# Swapping side chains in an antibody against a DUF4369 protein

The target is a DUF4369 domain-containing protein from Bacteroidota.

Target sequence: MMILSCSENKNYVIEGTFENEKYDGEYVFLLPLDGVMPRIIDSVQVKDRSFVFTGKADSAQMKIIRMRHLLRLDIQELLVVVEPGNIWVRLDTVSAAGGTPQNEKLQAWKEVKMQSDETMNLLKRMSQIDVDQETAGRISEQWEKIQADFKKYSLQFIEENRGTAVGRFVSDMTGGSQ

Starting antibody Fv, with each chain numbered sequentially: VH: DVQLQESGPGLVKPSQSLSLTCSVTGYSSGILILRNWIRQFPGNKLEWMGYINIIGKAYYNPSLKNRVSITRDTSKNQFFLKLNSVTAEDTARYYCTRQYDDFMYWGQGTLVTVSA VL: DIVMTQSQKFMSTSVGDRVSITCKASQNVNDHLAWYQQKPGQSPKLLIYSASYRDTGVPDRFTGSGSGTDFTLTINNMKSEDLADYFCQQFNSLPFTFGAGTKLELK

In silico complex, binder last:
Amino acid sequence: MMILSCSENKNYVIEGTFENEKYDGEYVFLLPLDGVMPRIIDSVQVKDRSFVFTGKADSAQMKIIRMRHLLRLDIQELLVVVEPGNIWVRLDTVSAAGGTPQNEKLQAWKEVKMQSDETMNLLKRMSQIDVDQETAGRISEQWEKIQADFKKYSLQFIEENRGTAVGRFVSDMTGGSQ
Amino acid sequence: DVQLQESGPGLVKPSQSLSLTCSVTGYSSGILILRNWIRQFPGNKLEWMGYINIIGKAYYNPSLKNRVSITRDTSKNQFFLKLNSVTAEDTARYYCTRQYDDFMYWGQGTLVTVSA
Amino acid sequence: DIVMTQSQKFMSTSVGDRVSITCKASQNVNDHLAWYQQKPGQSPKLLIYSASYRDTGVPDRFTGSGSGTDFTLTINNMKSEDLADYFCQQFNSLPFTFGAGTKLELK
């Protein structure tokens, strides 16, 4: 087989969108997950409900896409994998990313985590009502089951994604062996 | 709304290690959260001791000459300070804090006295 | 290390006065500076972030100004509840560092 002399493509493109023009003129920031504040890697202004980051990714790395602090309740800051290829991003009250292998896997994990977190929050609110002993017992059992199910899911995710940036991140985020 | 509470022994003997726990409760929407330990000496001087980030990587004030370690337990939503080889000069009020950018929110603080 | 200098340790003032507390950084810290208020027996409370923006619930008589190396916290129409220690802190580089504080006292 002949290997062409072209260099390996290490370029990434992040194409981001908003649902409406409310944020036109605001800045979107790309930040490292690890580092000293303020370490903005790149910033871009929203125009026509969209923004673009471009660059090179020598290796896949976890990053954060976010806006200024006061927008954090309106626009969820977003974990993203900067890796070669075309990465789509949607910024909203629930933000999402995909389009590249590790971002598709990360997005799937985030959706399972969000479901788990929402159910846990519901059970917490139910436990704060004056409930009888039987109902309290059932709430406790459900809470433990949801924790165990998510832990099992995350351990499987880590194993299936061993050696990748997203696998390492989920291991670190969930405490892996702790 | 996030709350922080420091706990640990109030009295430590010289040459021993000081160990503190910060328990974090409440919901947080931020991802780039730094969890700091800061101490306030008699006379009100404040010193940043270090932080641990969301992925468990810690950074320390060089002034502590590698006597400090910061670790965490994500299942209990807690993080810890260990300060080795303490002397009377380590007597201070120790705070744990939650930081997002330049927004730093403080626990109540716990007084640690180093005395024979 | 970036040294944060608050040149006045004490400031005597009266209710209704305009008070200005200064903080000077030994190196450029851009706008990565916060101001805290600390009352006796309490932990520091954030007043101003990014040099000039008030935290939620902070009265608008508190204003922050400056950038780079020279920063000022101004209290317009000083009230008795504003008697406290005031600290600046830089977030530009590690190690994070604090000023030594300025205590406001009544004349």

Every structure here is predicted, and every verdict on binding is computed from those structures rather than measured.

## Heavy I31Y and Y100S, light F91M

Problem: After heavy I31Y, heavy Y100S and light F91M, does binding go down?

Solution: No, predicted binding stays level, and the starting design remains the current lead. In CDR-H1, heavy Tyr31 keeps isoleucine's packing against target Ile64, Glu77 and Leu79, and its backbone hydrogen bond to Glu77. In CDR-H3, heavy Ser100 trades tyrosine's contacts with target His69 and Glu77 for a hydrogen bond to target Arg66. Light position 91 still grazes target Met37, while heavy Tyr59 loses its bond to target Asp34.

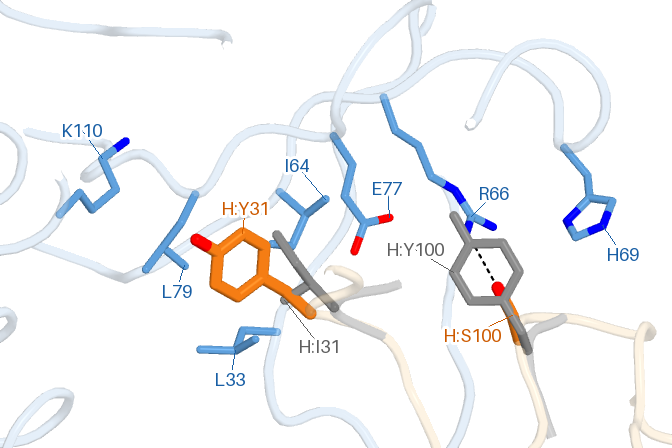
Heavy I31Y and Y100S, with old side chains gray, new ones orange, and target residues including Ile64, Arg66 and Glu77 blue. In every panel, a dashed line is a polar contact in that particular model; the text counts only contacts that most of the models share.

## Heavy D102I

Problem: Is heavy D102I a neutral swap?

Solution: Yes, it is predicted to be neutral, and is set aside. This CDR-H3 aspartate has no steady partner, whereas isoleucine rests against target His69. Heavy Thr74 and light Tyr49 also gain contacts, so extra contacts need not improve a design.

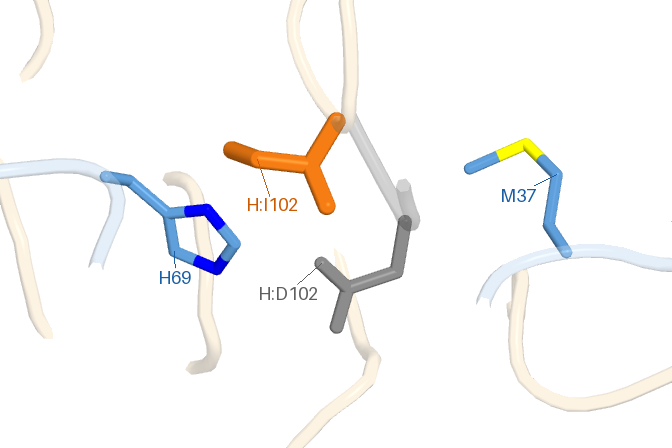
Heavy D102I with target Met37 and His69.

## Light S93G

Problem: Would ordering light S93G give us a better binder?

Solution: No, we expect an equivalent one, so the lead stands. This CDR-L3 serine has no stable target contact to lose, and glycine only brushes target Met37. Heavy Thr74 gains a hydrogen bond to the backbone of target Gly175, without evident benefit.

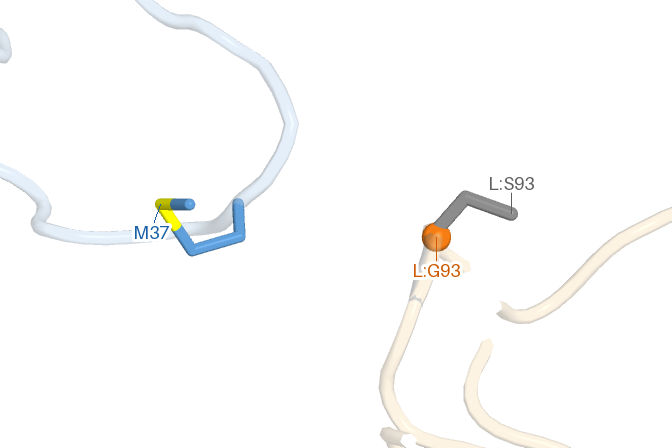
Light S93G with target Met37, the old binder laid onto the new pose.

## Heavy I54W

Problem: Is heavy I54W a stronger or a weaker candidate?

Solution: Weaker, by prediction, so it is dropped. Heavy Ile54 in CDR-H2 lies against hydrophobic target Leu33 and Met173. Tryptophan keeps both, reaches target Phe169 and hydrogen-bonds to the backbone of Leu33, but the pose shifts. Its double ring may fit only by displacing the antibody.

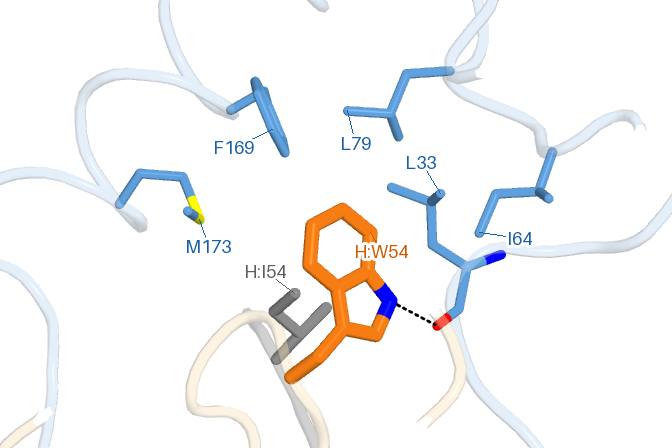
Heavy I54W with target Leu33, Phe169 and Met173.

## Heavy G30K, I54F and F103L

Problem: Do heavy G30K, I54F and F103L strengthen the hold on the target?

Solution: No, modelled binding stays roughly where it was, and none is kept. Heavy Phe54 adds target Phe169 to isoleucine's partners. Heavy Lys30 in CDR-H1 loses glycine's faint touch on target Glu77, and heavy Leu103 in CDR-H3 loses phenylalanine's contact with target His69. Gains and losses may cancel.

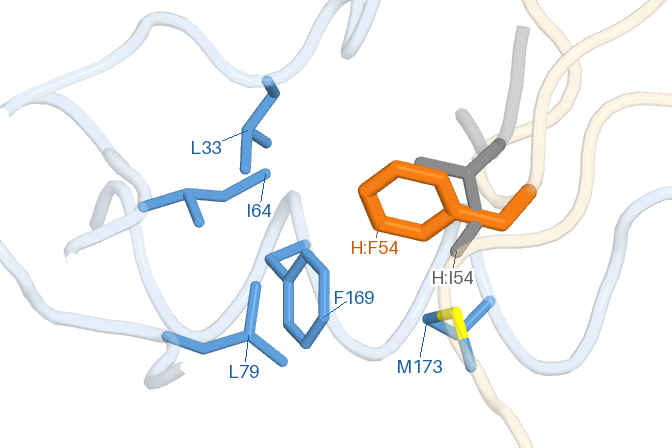
Heavy I54F with target Leu33, Phe169 and Met173.

## Light F91L

Problem: If the current lead acquires light F91L, which way does binding move?

Solution: Probably nowhere; the prediction is flat and the lead is unchanged. Either side chain at this CDR-L3 position merely skims target Met37. Elsewhere, heavy Thr74 and light Tyr49 gain contacts, while heavy Tyr59 loses its hydrogen bond to target Asp34.

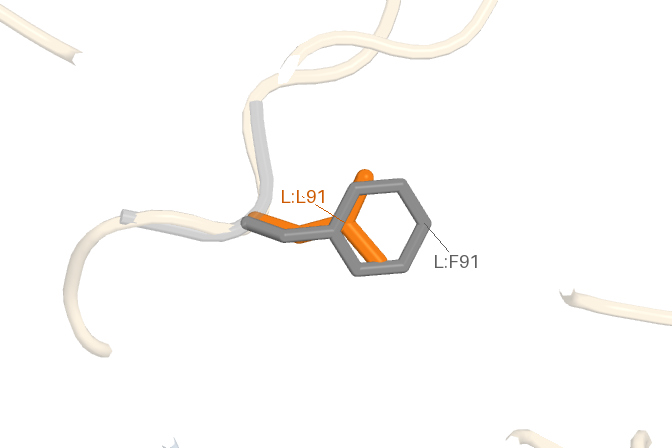
Light F91L, with the old binder laid onto the new pose.

## Heavy I54P and K57F, light L94N

Problem: After heavy I54P, heavy K57F and light L94N, does binding fall?

Solution: Yes, predicted binding falls sharply, so we keep the lead. Heavy Pro54 loses target Leu33 and scarcely reaches Met173. Also in CDR-H2, uncharged heavy Phe57 cannot replace lysine's salt bridge to target Asp34. Polar light Asn94 in CDR-L3 gives up leucine's hydrophobic contact with target Val36. Any of these losses could contribute.

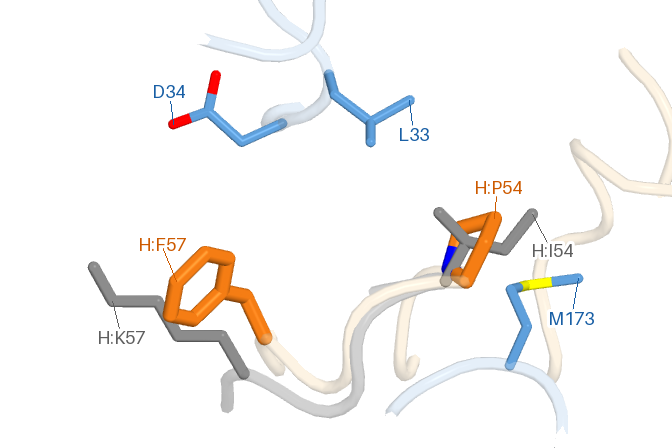
Heavy I54P and K57F with target Leu33, Asp34 and Met173.

## Heavy G30A

Problem: Is heavy G30A neutral as far as binding goes?

Solution: Yes, it is computed to be neutral, and is left behind. Alanine adds only a methyl group and, like glycine, just grazes target Glu77. Heavy Ile54 slips off target Met173 and heavy Ile55 off target Leu33, at no apparent cost.

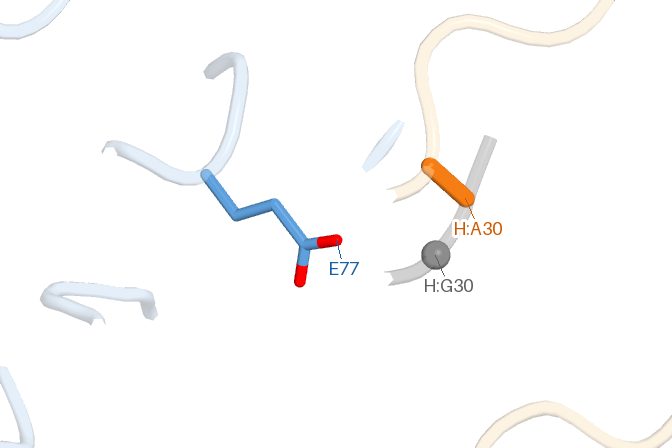
Heavy G30A with target Glu77.

## Heavy Y51K, D101S and F103H

Problem: Would ordering heavy Y51K, D101S and F103H give us a better binder?

Solution: No, a far worse one is predicted, and it is discarded. In the lead, heavy Tyr51 in CDR-H2 hydrogen-bonds to the backbone of target Gly35. In CDR-H3, heavy Asp101 forms a salt bridge with target Arg66, and heavy Phe103 leans on target His69. The candidate cannot be placed reliably, so its contacts are unknown, though losing the charge pair plausibly hurts.

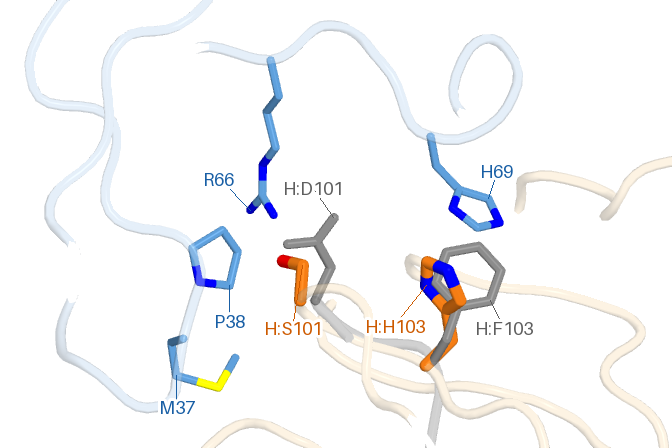
Heavy D101S and F103H with target Met37, Pro38, Arg66 and His69.

## Heavy G30L

Problem: Does heavy G30L make a stronger or a weaker candidate?

Solution: Stronger, the prediction suggests, and it becomes the current lead. Where glycine hardly meets target Glu77, leucine packs against target Arg72, whose long side chain offers nonpolar surface as well as charge. Heavy Tyr27 also meets target Asn121 and heavy Thr74 bonds to the backbone of target Thr174, while heavy Ile54 loses its packing on target Met173. Leucine may supply hydrophobic reach that short alanine and charged lysine lack.

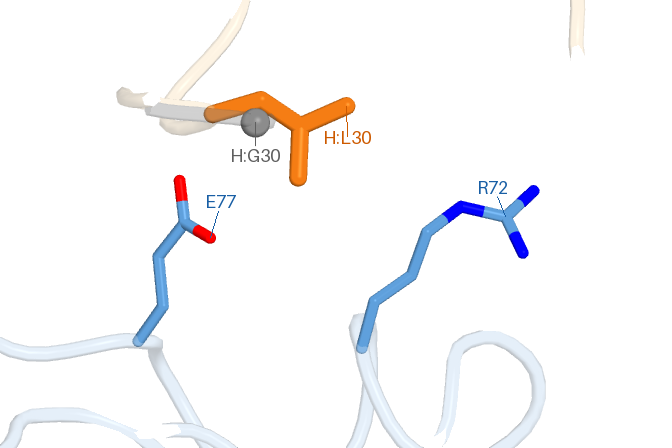
Heavy G30L with target Arg72 and Glu77.

## Light F91T

Problem: Does light F91T strengthen the antibody's grip?

Solution: No, computed binding hardly moves, and the swap is not retained. Threonine exchanges a glancing contact with target Met37 for a hydrogen bond from its backbone to target Arg39, and heavy Asn53 bonds to target Asp34. As with methionine and leucine, this position appears tolerant.

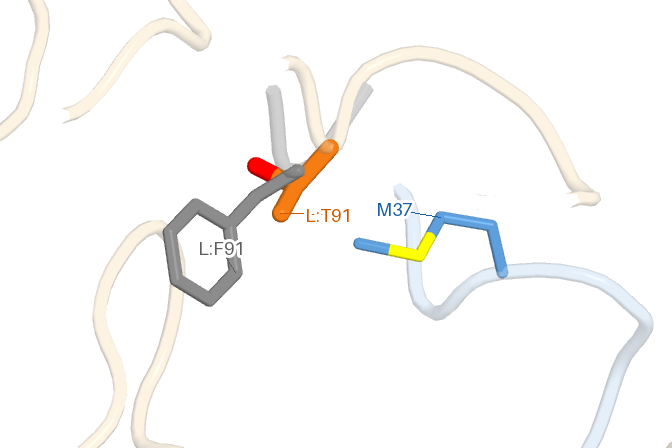
Light F91T with target Met37.

## Light H32F

Problem: Suppose the lead acquires light H32F: where does binding go?

Solution: It is expected to stay flat, so histidine remains. This CDR-L1 histidine has no steady partner, while phenylalanine settles against target Met37 and Pro38. Light Leu94 loses target Val36, however, so one hydrophobic contact may simply replace another.

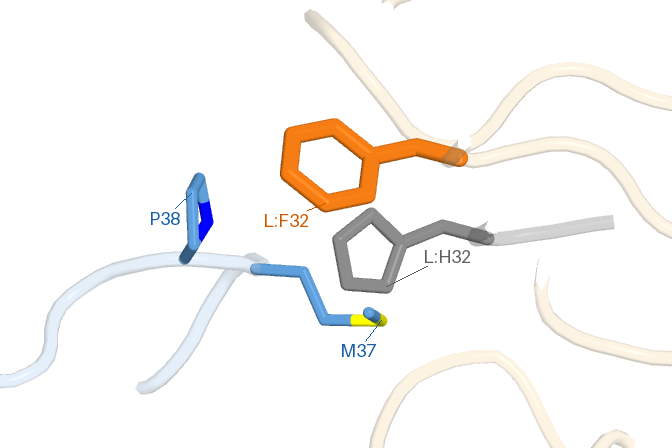
Light H32F with target Met37 and Pro38.

## Heavy F103I

Problem: After heavy F103I, does binding go down?

Solution: No, predicted binding goes up instead, and the swap joins heavy G30L in the lead. Phenylalanine lies against target His69, whereas isoleucine meets target Arg72, also the partner of heavy Leu30. The two may cradle that arginine together. Leucine at heavy position 103 found no steady contact earlier, but it differs in shape and came without heavy Leu30.

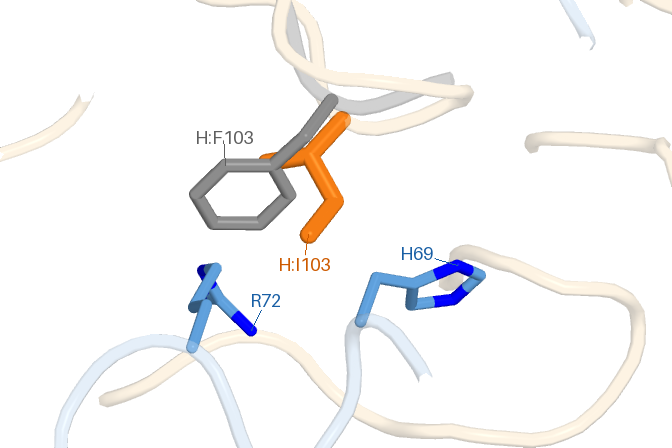
Heavy F103I with target His69 and Arg72.

## Heavy L30I

Problem: Is heavy L30I a neutral change?

Solution: No, it is predicted to be detrimental, so leucine stays. Packing against target Arg72 dwindles to faint touches on Arg72 and Glu77. Heavy Tyr100 loses its bond to target Arg66 and its packing on Glu77, and heavy Asp101 loses its bond to target His69. These side chains are isomers, so branching nearer the backbone probably spoils the fit.

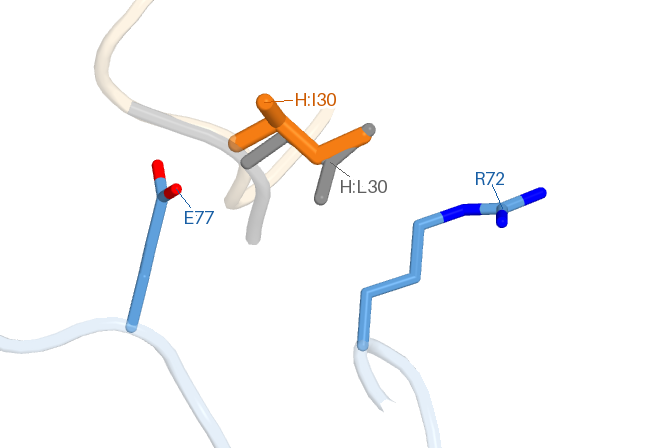
Heavy L30I with target Arg72 and Glu77.

## Heavy L30Q and I31R, light Y49E

Problem: Would ordering heavy L30Q, heavy I31R and light Y49E give us a better binder?

Solution: No, we expect a much worse one, and the lead holds. Heavy Gln30 meets target Gln76 instead of Arg72. Heavy Arg31 loses the packing on target Ile64, Glu77 and Leu79, along with its backbone bond to Glu77. In the framework, light Glu49 only skims target Leu70, where tyrosine sat snugly. Polar and charged groups seem ill suited to this largely nonpolar packing, though no swap can be singled out.

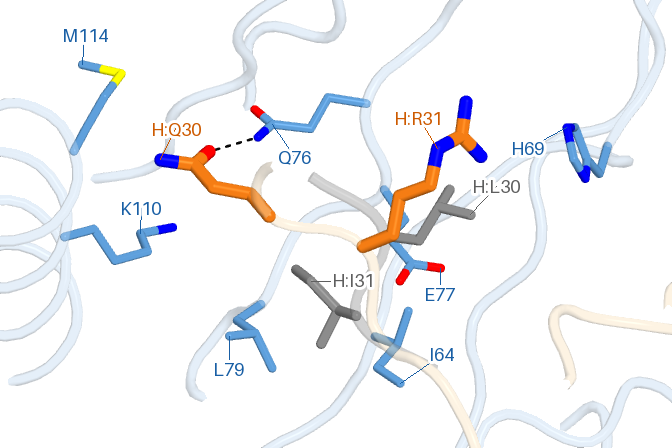
Heavy I31R and L30Q with target Ile64, Gln76, Glu77 and Leu79.

## Heavy L34N and I54L, light Y53F

Problem: Do heavy L34N, heavy I54L and light Y53F make a stronger or a weaker candidate?

Solution: Stronger, as modelled, and all three are kept. Heavy Leu54 packs against target Leu33, which isoleucine by now only brushes. Heavy Asn34 in CDR-H1 gives up leucine's contact with target Val36. Light Phe53 in CDR-L2 keeps tyrosine's contact with target Leu70, while light Tyr49 loses its own. A closer fit at heavy position 54 is plausible, but no candidate isolates it.

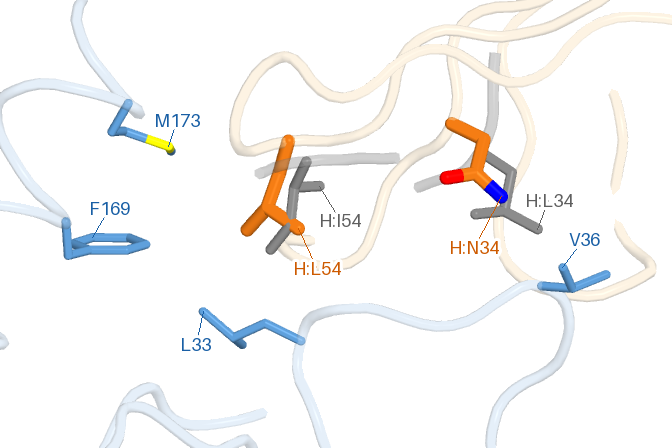
Heavy I54L and L34N with target Leu33, Val36, Phe169 and Met173.

## What this target wants

The best design carries heavy G30L, L34N, I54L and F103I with light Y53F, and is predicted to bind far better than the start, with a confidently modelled interface.

Final sequence: VH: DVQLQESGPGLVKPSQSLSLTCSVTGYSSLILINRNWIRQFPGNKLEWMGYINLIGKAYYNPSLKNRVSITRDTSKNQFFLKLNSVTAEDTARYYCTRQYDDIMYWGQGTLVTVSA VL: DIVMTQSQKFMSTSVGDRVSITCKASQNVNDHLAWYQQKPGQSPKLLIYSASFRDTGVPDRFTGSGSGTDFTLTINNMKSEDLADYFCQQFNSLPFTFGAGTKLELK

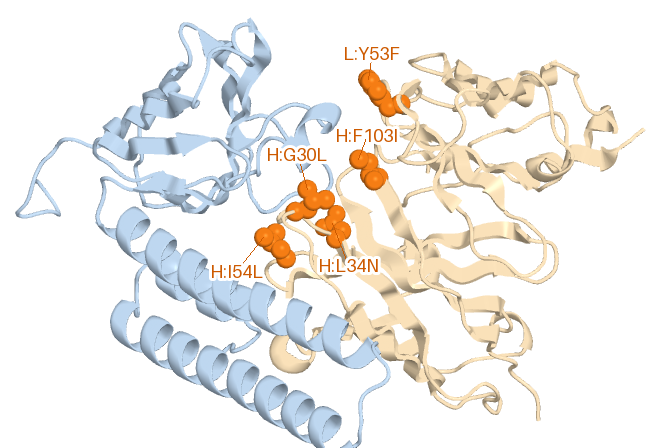
The final complex, with the target pale blue, the binder pale orange and side chains that differ from the start as orange spheres.

The predictions favor an interface carried mainly by aliphatic heavy-chain residues. Heavy Leu30 and Ile103, each beneficial as a single swap, pack against target Arg72. Heavy Ile31, Leu32, Leu54 and Ile55 together cover target Leu33, Ile64, Leu79 and Phe169. Light Phe53 and Leu94 add nonpolar contacts with target Leu70 and Val36.

They also favor keeping partners for the target's charges: heavy Lys57, Asn53 and Tyr59 for target Asp34, heavy Asp101 for target Arg66, and heavy Tyr100 with the CDR-H1 backbone for target Glu77.

They argue against isoleucine at heavy position 30, tryptophan at heavy position 54, and combinations that remove salt bridges or make the packing residues at heavy positions 30 and 31 polar. Added contacts around target Met37 bring no predicted gain; side chains shaped to fit around target Arg72 do.